# Substitutions in a minibinder against a UPF0434 protein

The target is a UPF0434 protein from Devosiaceae, or possibly one domain of it.

Target sequence: MTTQRETLDPKTLEMLVCPLTKTRLTLSKDGTELFSAAAKLAFPIRRGVPMLSLEEARPYDPGQAERPPRLTS

The starting design is a helical minibinder: SSMIEMLKKLVRRYKEFFLENPKKIKSFIDFLFIASDNMKSEKAKKILEEQGNKMIEAVAKGELSEKEIVKEIGDEILKKLDKL

Folding the sequences together gives this model.
């Protein structure tokens, strides 16, 4: 069972797509954001409501979660 | 269908949130069209598209507050989905 009411049900996520690319969204580990890897955008979830407008979105790098890679030899 | 029931739950959640945050009504409108695009039921798609267009028109008219628009159109969506 979910431990919090803010967590979206996985079947609910299947109804939602990125508004820009029409691709599937991935829930963040803490349940607070939906990632669009194709658009490189993260949409916030506010009080259990996905805010799927581009004005609410933040850019992110799906490979790095907005941190540059660290190359050390 | 179980998909319609989940849509109704999501619409109710959106309505409740945007009654408290009516200035963000654009996100509700965007959700209606996103959900419509992803529905297989033609009746549900039509309801979502028609009500999304109604919401855009109501905001443009300015005759109702954004909160009133969320309540009225949100209630209408749920009523129409209940009849499916």
């Amino acid at each position: 069972m979910t431990t919090q009411r803010e967590t979206l049900d996985p079947k609910t996520l299947e109804m939602l797509v990125c508004p820009l690319t029409k691709t599937r969204l991935t829930l963040s580990k803490d349940g607070t954001e939906l990632f669009s890897a194709a658009a490189k955008l993260a949409f916030p979830i506010r009080r259990g409501v996905p805010m799927l407008s581009l004005e609410e979105a933040r850019p992110y790098d799906p490979g790095q979660a907005e941190r540059p890679p660290r190359l050390t030899s | 269908s179980s998909m319609i029931e989940m849509l109704k739950k999501l619409v109710r959640r959106y309505k409740e949130f945007f009654l408290e945050n009516p200035k963000k009504i654009k996100s509700f409108i965007d959700f209606l069209f996103i959900a419509s695009d992803n529905m297989k039921s033609e009746k549900a798609k039509k309801i979502l598209e028609e009500q999304g267009n109604k919401m855009i028109e109501a905001v443009a008219k300015g005759e109702l507050s954004e909160k009133e628009i969320v309540k009225e159109i949100g209630d209408e969506i749920l009523k129409k989905l209940d009849k499916l």

The target's site consists mostly of loops. One stretch, from D9 to K22, includes a short helix and the hydrophobic M15, L16 and V17. Another, from R46 to E56, places the nonpolar run V49, P50, M51 and L52 between charged ends. However plausible they look, all structures and binding effects here are computed, not measured.

Each mutant is built on and compared with the baseline, the best design so far.

## 1. Mutant L10V

Binder L10 lies in helix 1, and its contacts are unknown because the starting design cannot be placed reliably on the target. L10V is worth a look, because it is predicted to impair binding. The mutant cannot be placed either, though valine's low helix propensity may contribute to the loss.

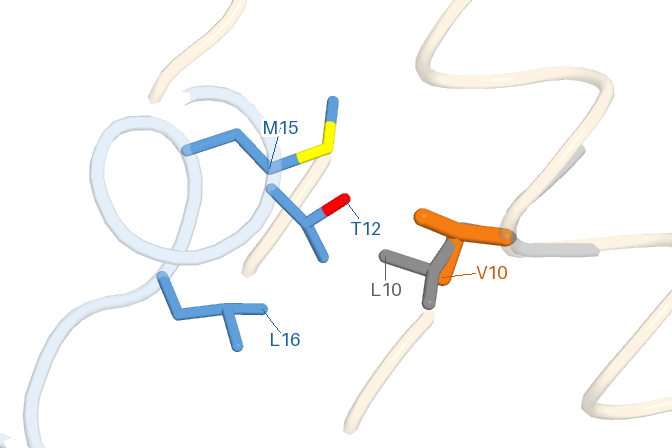
L10V near target T12, M15 and L16, with the old side chain gray, the new one orange and target residues blue. Here and below, any dashes link polar atoms that lie close in one sampled model; only those that persist from model to model count as bonds in the text.

## 2. Mutant K24Y

Binder K24 is a loop residue with no established partner. Variant K24Y is predicted to be affinity-preserving. Trading charge for an aromatic ring leaves the binding mode unresolved, and the lysine stays.

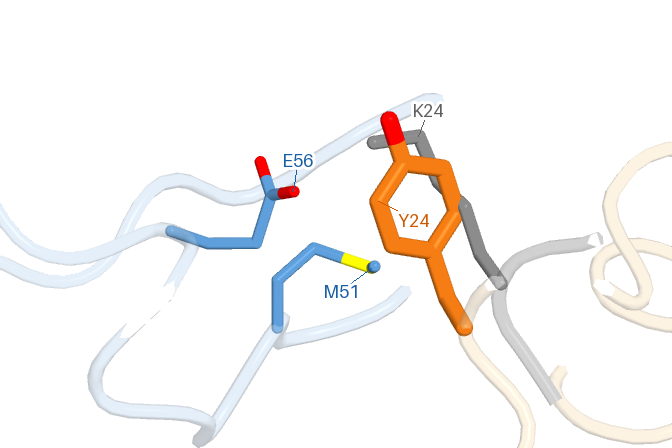
K24Y with target M51 and E56.

## 3. Mutant Y14Q

The binder is changed by Y14Q, removing a helix 1 ring whose contacts are uncertain. What follows for predicted binding is impairment. The ring may provide useful packing, but there is no trustworthy complex to show it.

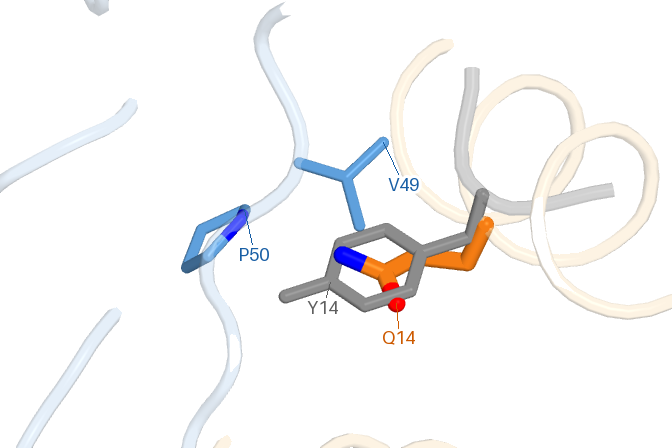
Y14Q with target V49 and P50.

## 4. Mutant S27G

Binder S27, in helix 2, likewise has no assignable contacts. For the S27G variant, we'd expect binding on par with the baseline's. Placement remains uncertain, and the glycine is not kept.

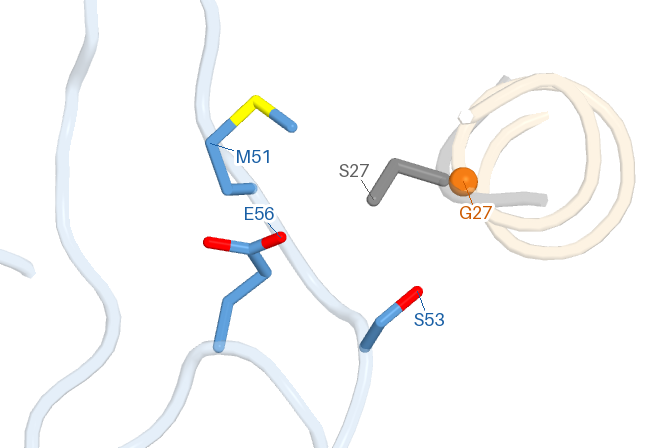
S27G with target M51, S53 and E56.

## 5. Mutant L10Y/R13H

Rings replace two helix 1 side chains whose partners are unknown. After L10Y/R13H, the binder is expected to lose affinity relative to the baseline. No dependable docking emerges, and neither substitution can be blamed alone.

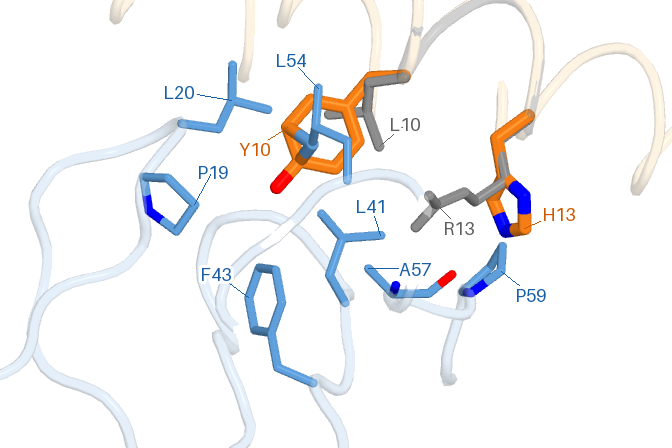
L10Y/R13H, with the old binder laid onto the new pose, beside target P19, L20, L41, F43, L54, A57 and P59.

## 6. Mutant I34S

Binder I34 is a bulky helix 2 residue, again without defined contacts. I34S deserves attention, because it is predicted to improve binding greatly, and it becomes the baseline.

The binder now has a clear position, with S34 hydrogen-bonding to the backbone of target V17. Loops often leave backbone groups available for bonding. A small hydroxyl side chain can probably reach this one while letting the helix approach more closely than isoleucine allows.

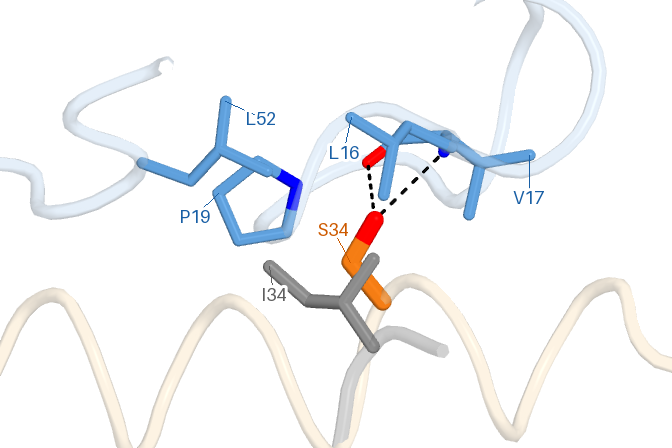
I34S with target L16, V17, P19 and L52.

## 7. Mutant Y14M/S34M

In this baseline, binder Y14 rests against target V49 and P50 and hydrogen-bonds to the P50 backbone, while binder S34 bonds to the target's V17 backbone. Variant Y14M/S34M is predicted to be strongly affinity-lowering.

The complex is no longer well defined. Methionine cannot replace either hydroxyl, and it may crowd position 34 as isoleucine presumably does. The two effects cannot be separated here.

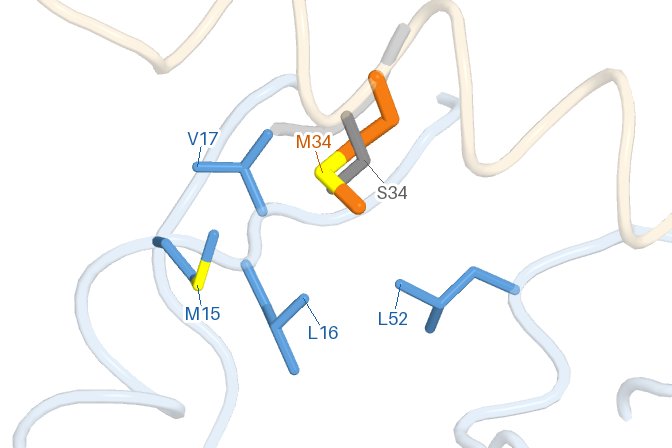
S34M with target M15, L16, V17 and L52.

## 8. Mutant S27M/D30L

In helix 2, binder S27 touches target M51, binder D30 touches target L52, and both hydrogen-bond to target S53. With the change to S27M/D30L, what follows for computed binding is no net effect.

M27 lies against target M51 and L52, and L30 against S53, without those hydrogen bonds. Helix 1 gains contacts with target L8 and M15, while others with target R46 and M51 disappear. Gains and losses seem to cancel, and the baseline stands.

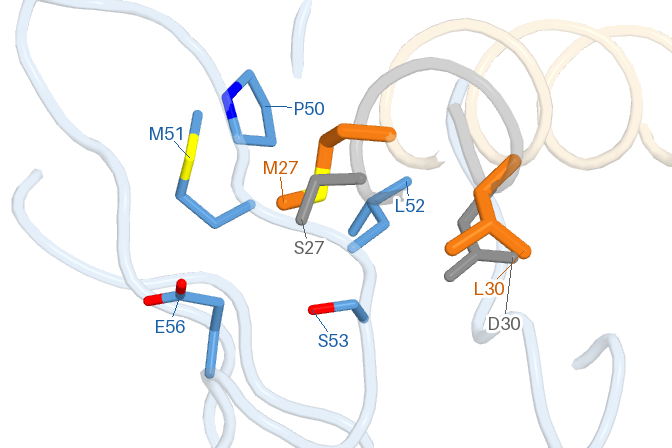
S27M/D30L with target P50, M51, L52, S53 and E56.

## 9. Mutant D37Y

Binder D37, in helix 2, forms a salt bridge with target K22. For the D37Y variant, we'd expect stronger binding than the baseline's, so it is carried forward.

Y37 still touches K22 and also reaches target V17. Meanwhile, target M15 gains binder M6 as a neighbor and loses binder N38. Covering valine and lysine's hydrocarbon stem with a ring plausibly pays more than a salt bridge that competes with water.

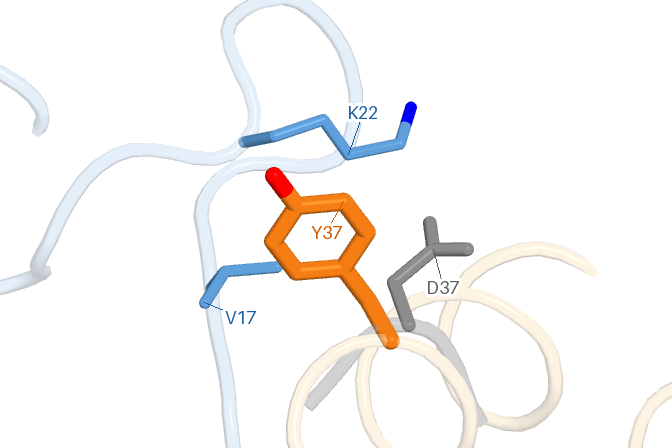
D37Y with target V17 and K22.

## 10. Mutant R13N

Binder R13 extends from helix 1 along target G48 and V49. After R13N, the binder is predicted to show a loss in affinity. Asparagine only grazes V49, which suggests that arginine's length matters for reaching this loop. R13 stays.

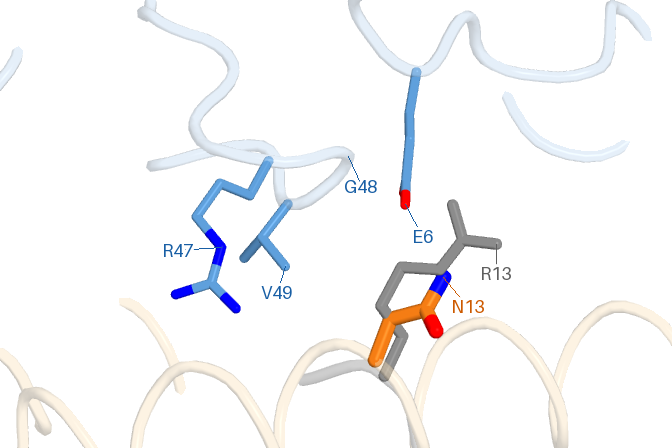
R13N with target E6, R47, G48 and V49.

## 11. Mutant D75E

Binder D75, in helix 4, makes no lasting contact with the target. D75E is instructive, because it doesn't appreciably move predicted binding. Glutamate keeps the charge, also stays off the interface, and is not adopted.

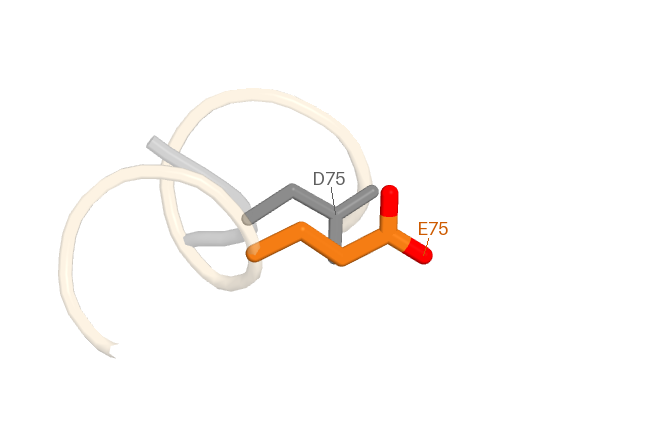
D75E, with no target residue near enough to draw.

## 12. Mutant M3F/L7A

In helix 1, binder M3 brushes target M15, while binder L7 sits against it. Variant M3F/L7A is modelled as affinity-preserving and is set aside.

F3 covers target K11, E14 and M15, whereas A7 hardly reaches M15, and contacts shift elsewhere too. The larger side chain may compensate for the smaller one.

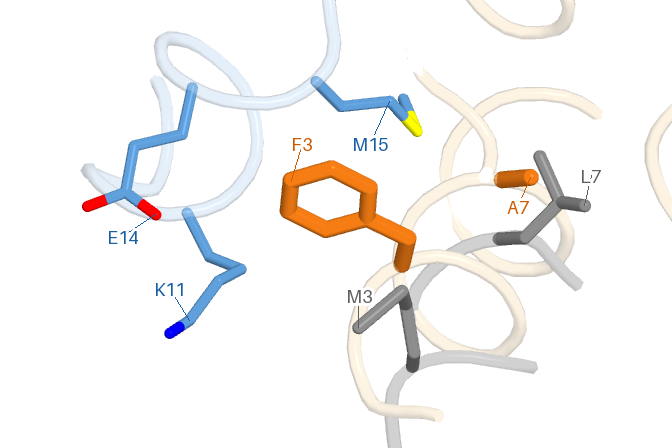
M3F/L7A with target K11, E14 and M15.

## 13. Mutant G52A

The binder is changed by G52A, at a helix 3 position with no persistent target partner. Predicted binding is essentially unchanged. Alanine does not engage the target either, which likely explains the result, and the glycine remains.

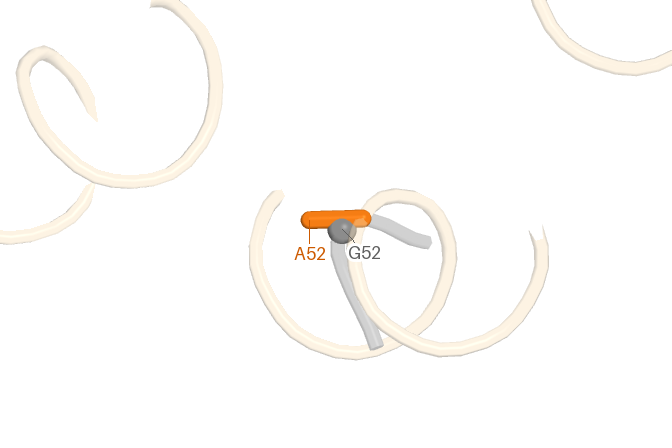
Binder G52A, with no target residue near enough to draw.

## 14. Mutant F17D/K24N

Binder F17, in helix 1, nestles among target R46, R47, V49 and M51. Binder K24 touches target M51 and forms a salt bridge with target E56. For F17D/K24N, we'd expect binding on par with the baseline's.

D17 keeps contact with V49 and forms a salt bridge with R47, which binder N21 now also touches. N24 only skims M51 and E56. The new charge pair may offset the lost interactions, and neither substitution is retained.

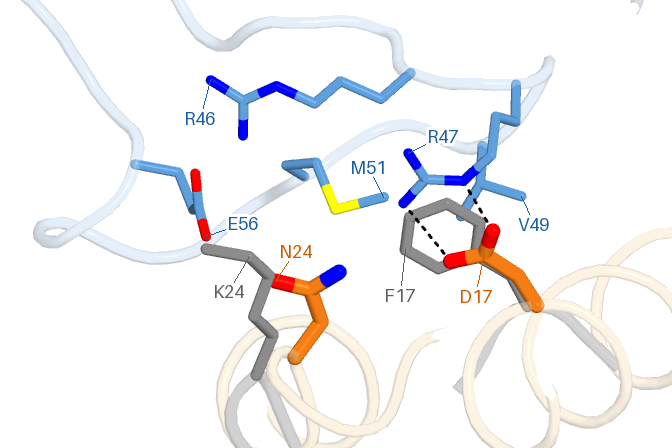
F17D/K24N with target R46, R47, V49, M51 and E56.

## 15. Mutant N21H/D30N

Binder N21, in a loop, has no regular target contact, while binder D30 lies against target L52 and S53. After N21H/D30N, the binder is expected to gain affinity, and both substitutions join the baseline.

H21 remains unengaged. N30 touches target P19 and L52 and hydrogen-bonds to the L52 backbone, to which binder S27 now bonds as well. Unlike aspartate, asparagine has a side chain that can donate a hydrogen bond. That is a plausible explanation, though neither substitution is tested alone.

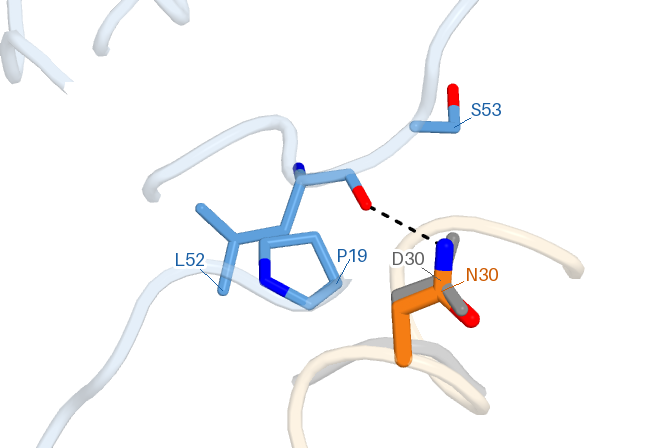
D30N with target P19, L52 and S53.

## 16. Mutant F18M

Binder F18, in helix 1, presses against target V49 and M51. F18M is worth a look, because it is predicted to improve binding, and it is kept. M18 makes only glancing contact with M51, so the contacts do not explain the gain. Perhaps a flexible side chain lets its neighbors settle more easily.

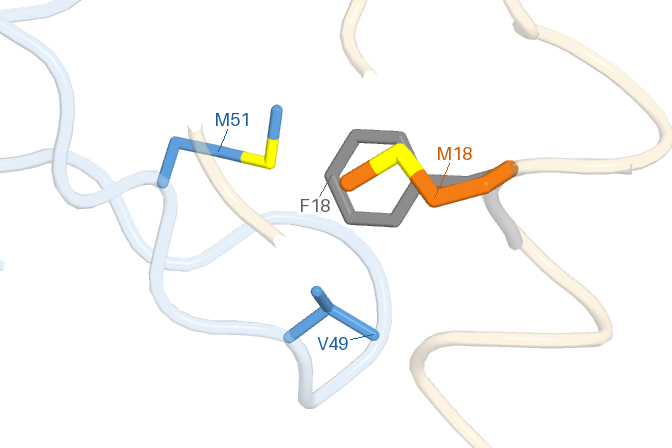
F18M with target V49 and M51.

## What this target wants from a binder

The best design overall carries F18M/N21H/D30N/I34S/D37Y. Its interface is modelled with confidence, and it is predicted to bind far better than the start.

Final sequence: SSMIEMLKKLVRRYKEFMLEHPKKIKSFINFLFSASYNMKSEKAKKILEEQGNKMIEAVAKGELSEKEIVKEIGDEILKKLDKL

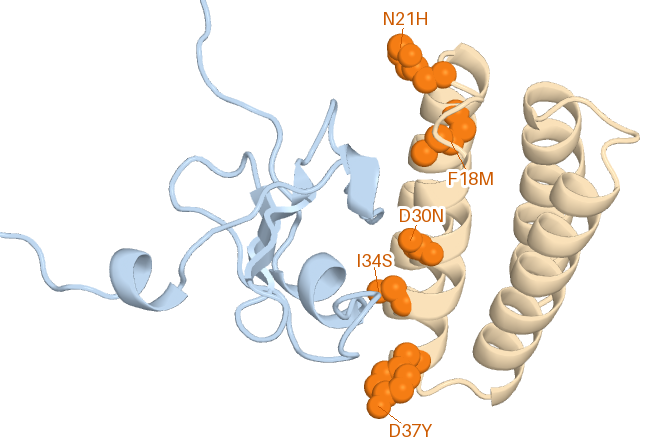
The final complex, with the target pale blue, the binder pale orange and side chains that differ from the start as orange spheres.

Along binder helix 2, the predictions favor compact polar side chains that bond to the target's loop backbone: S34 to target V17, and S27 and N30 to target L52. Serine at 34 brings the largest predicted gain. Aromatic packing accompanies these bonds, with binder F31 on target L16, and binder Y37 preferred to aspartate beside target V17 and K22.

In helix 1, they favor tyrosine at 14 against target V49 and P50, a long arginine at 13, and methionine over phenylalanine at 18. Binder M3 and L7 cover target M15, while binder E20 and K24 pair with target R47 and E56, respectively. The binder pairs 3/7, 17/24 and 27/30 each tolerate a swap that supplies alternative contacts.

The predictions argue against isoleucine or probably similar bulk at 34, against shortening R13, and against giving up Y14. Replacing L10 also fares poorly, though only in uncertain complexes, and the conservative substitutions in helices 3 and 4 offer no predicted benefit.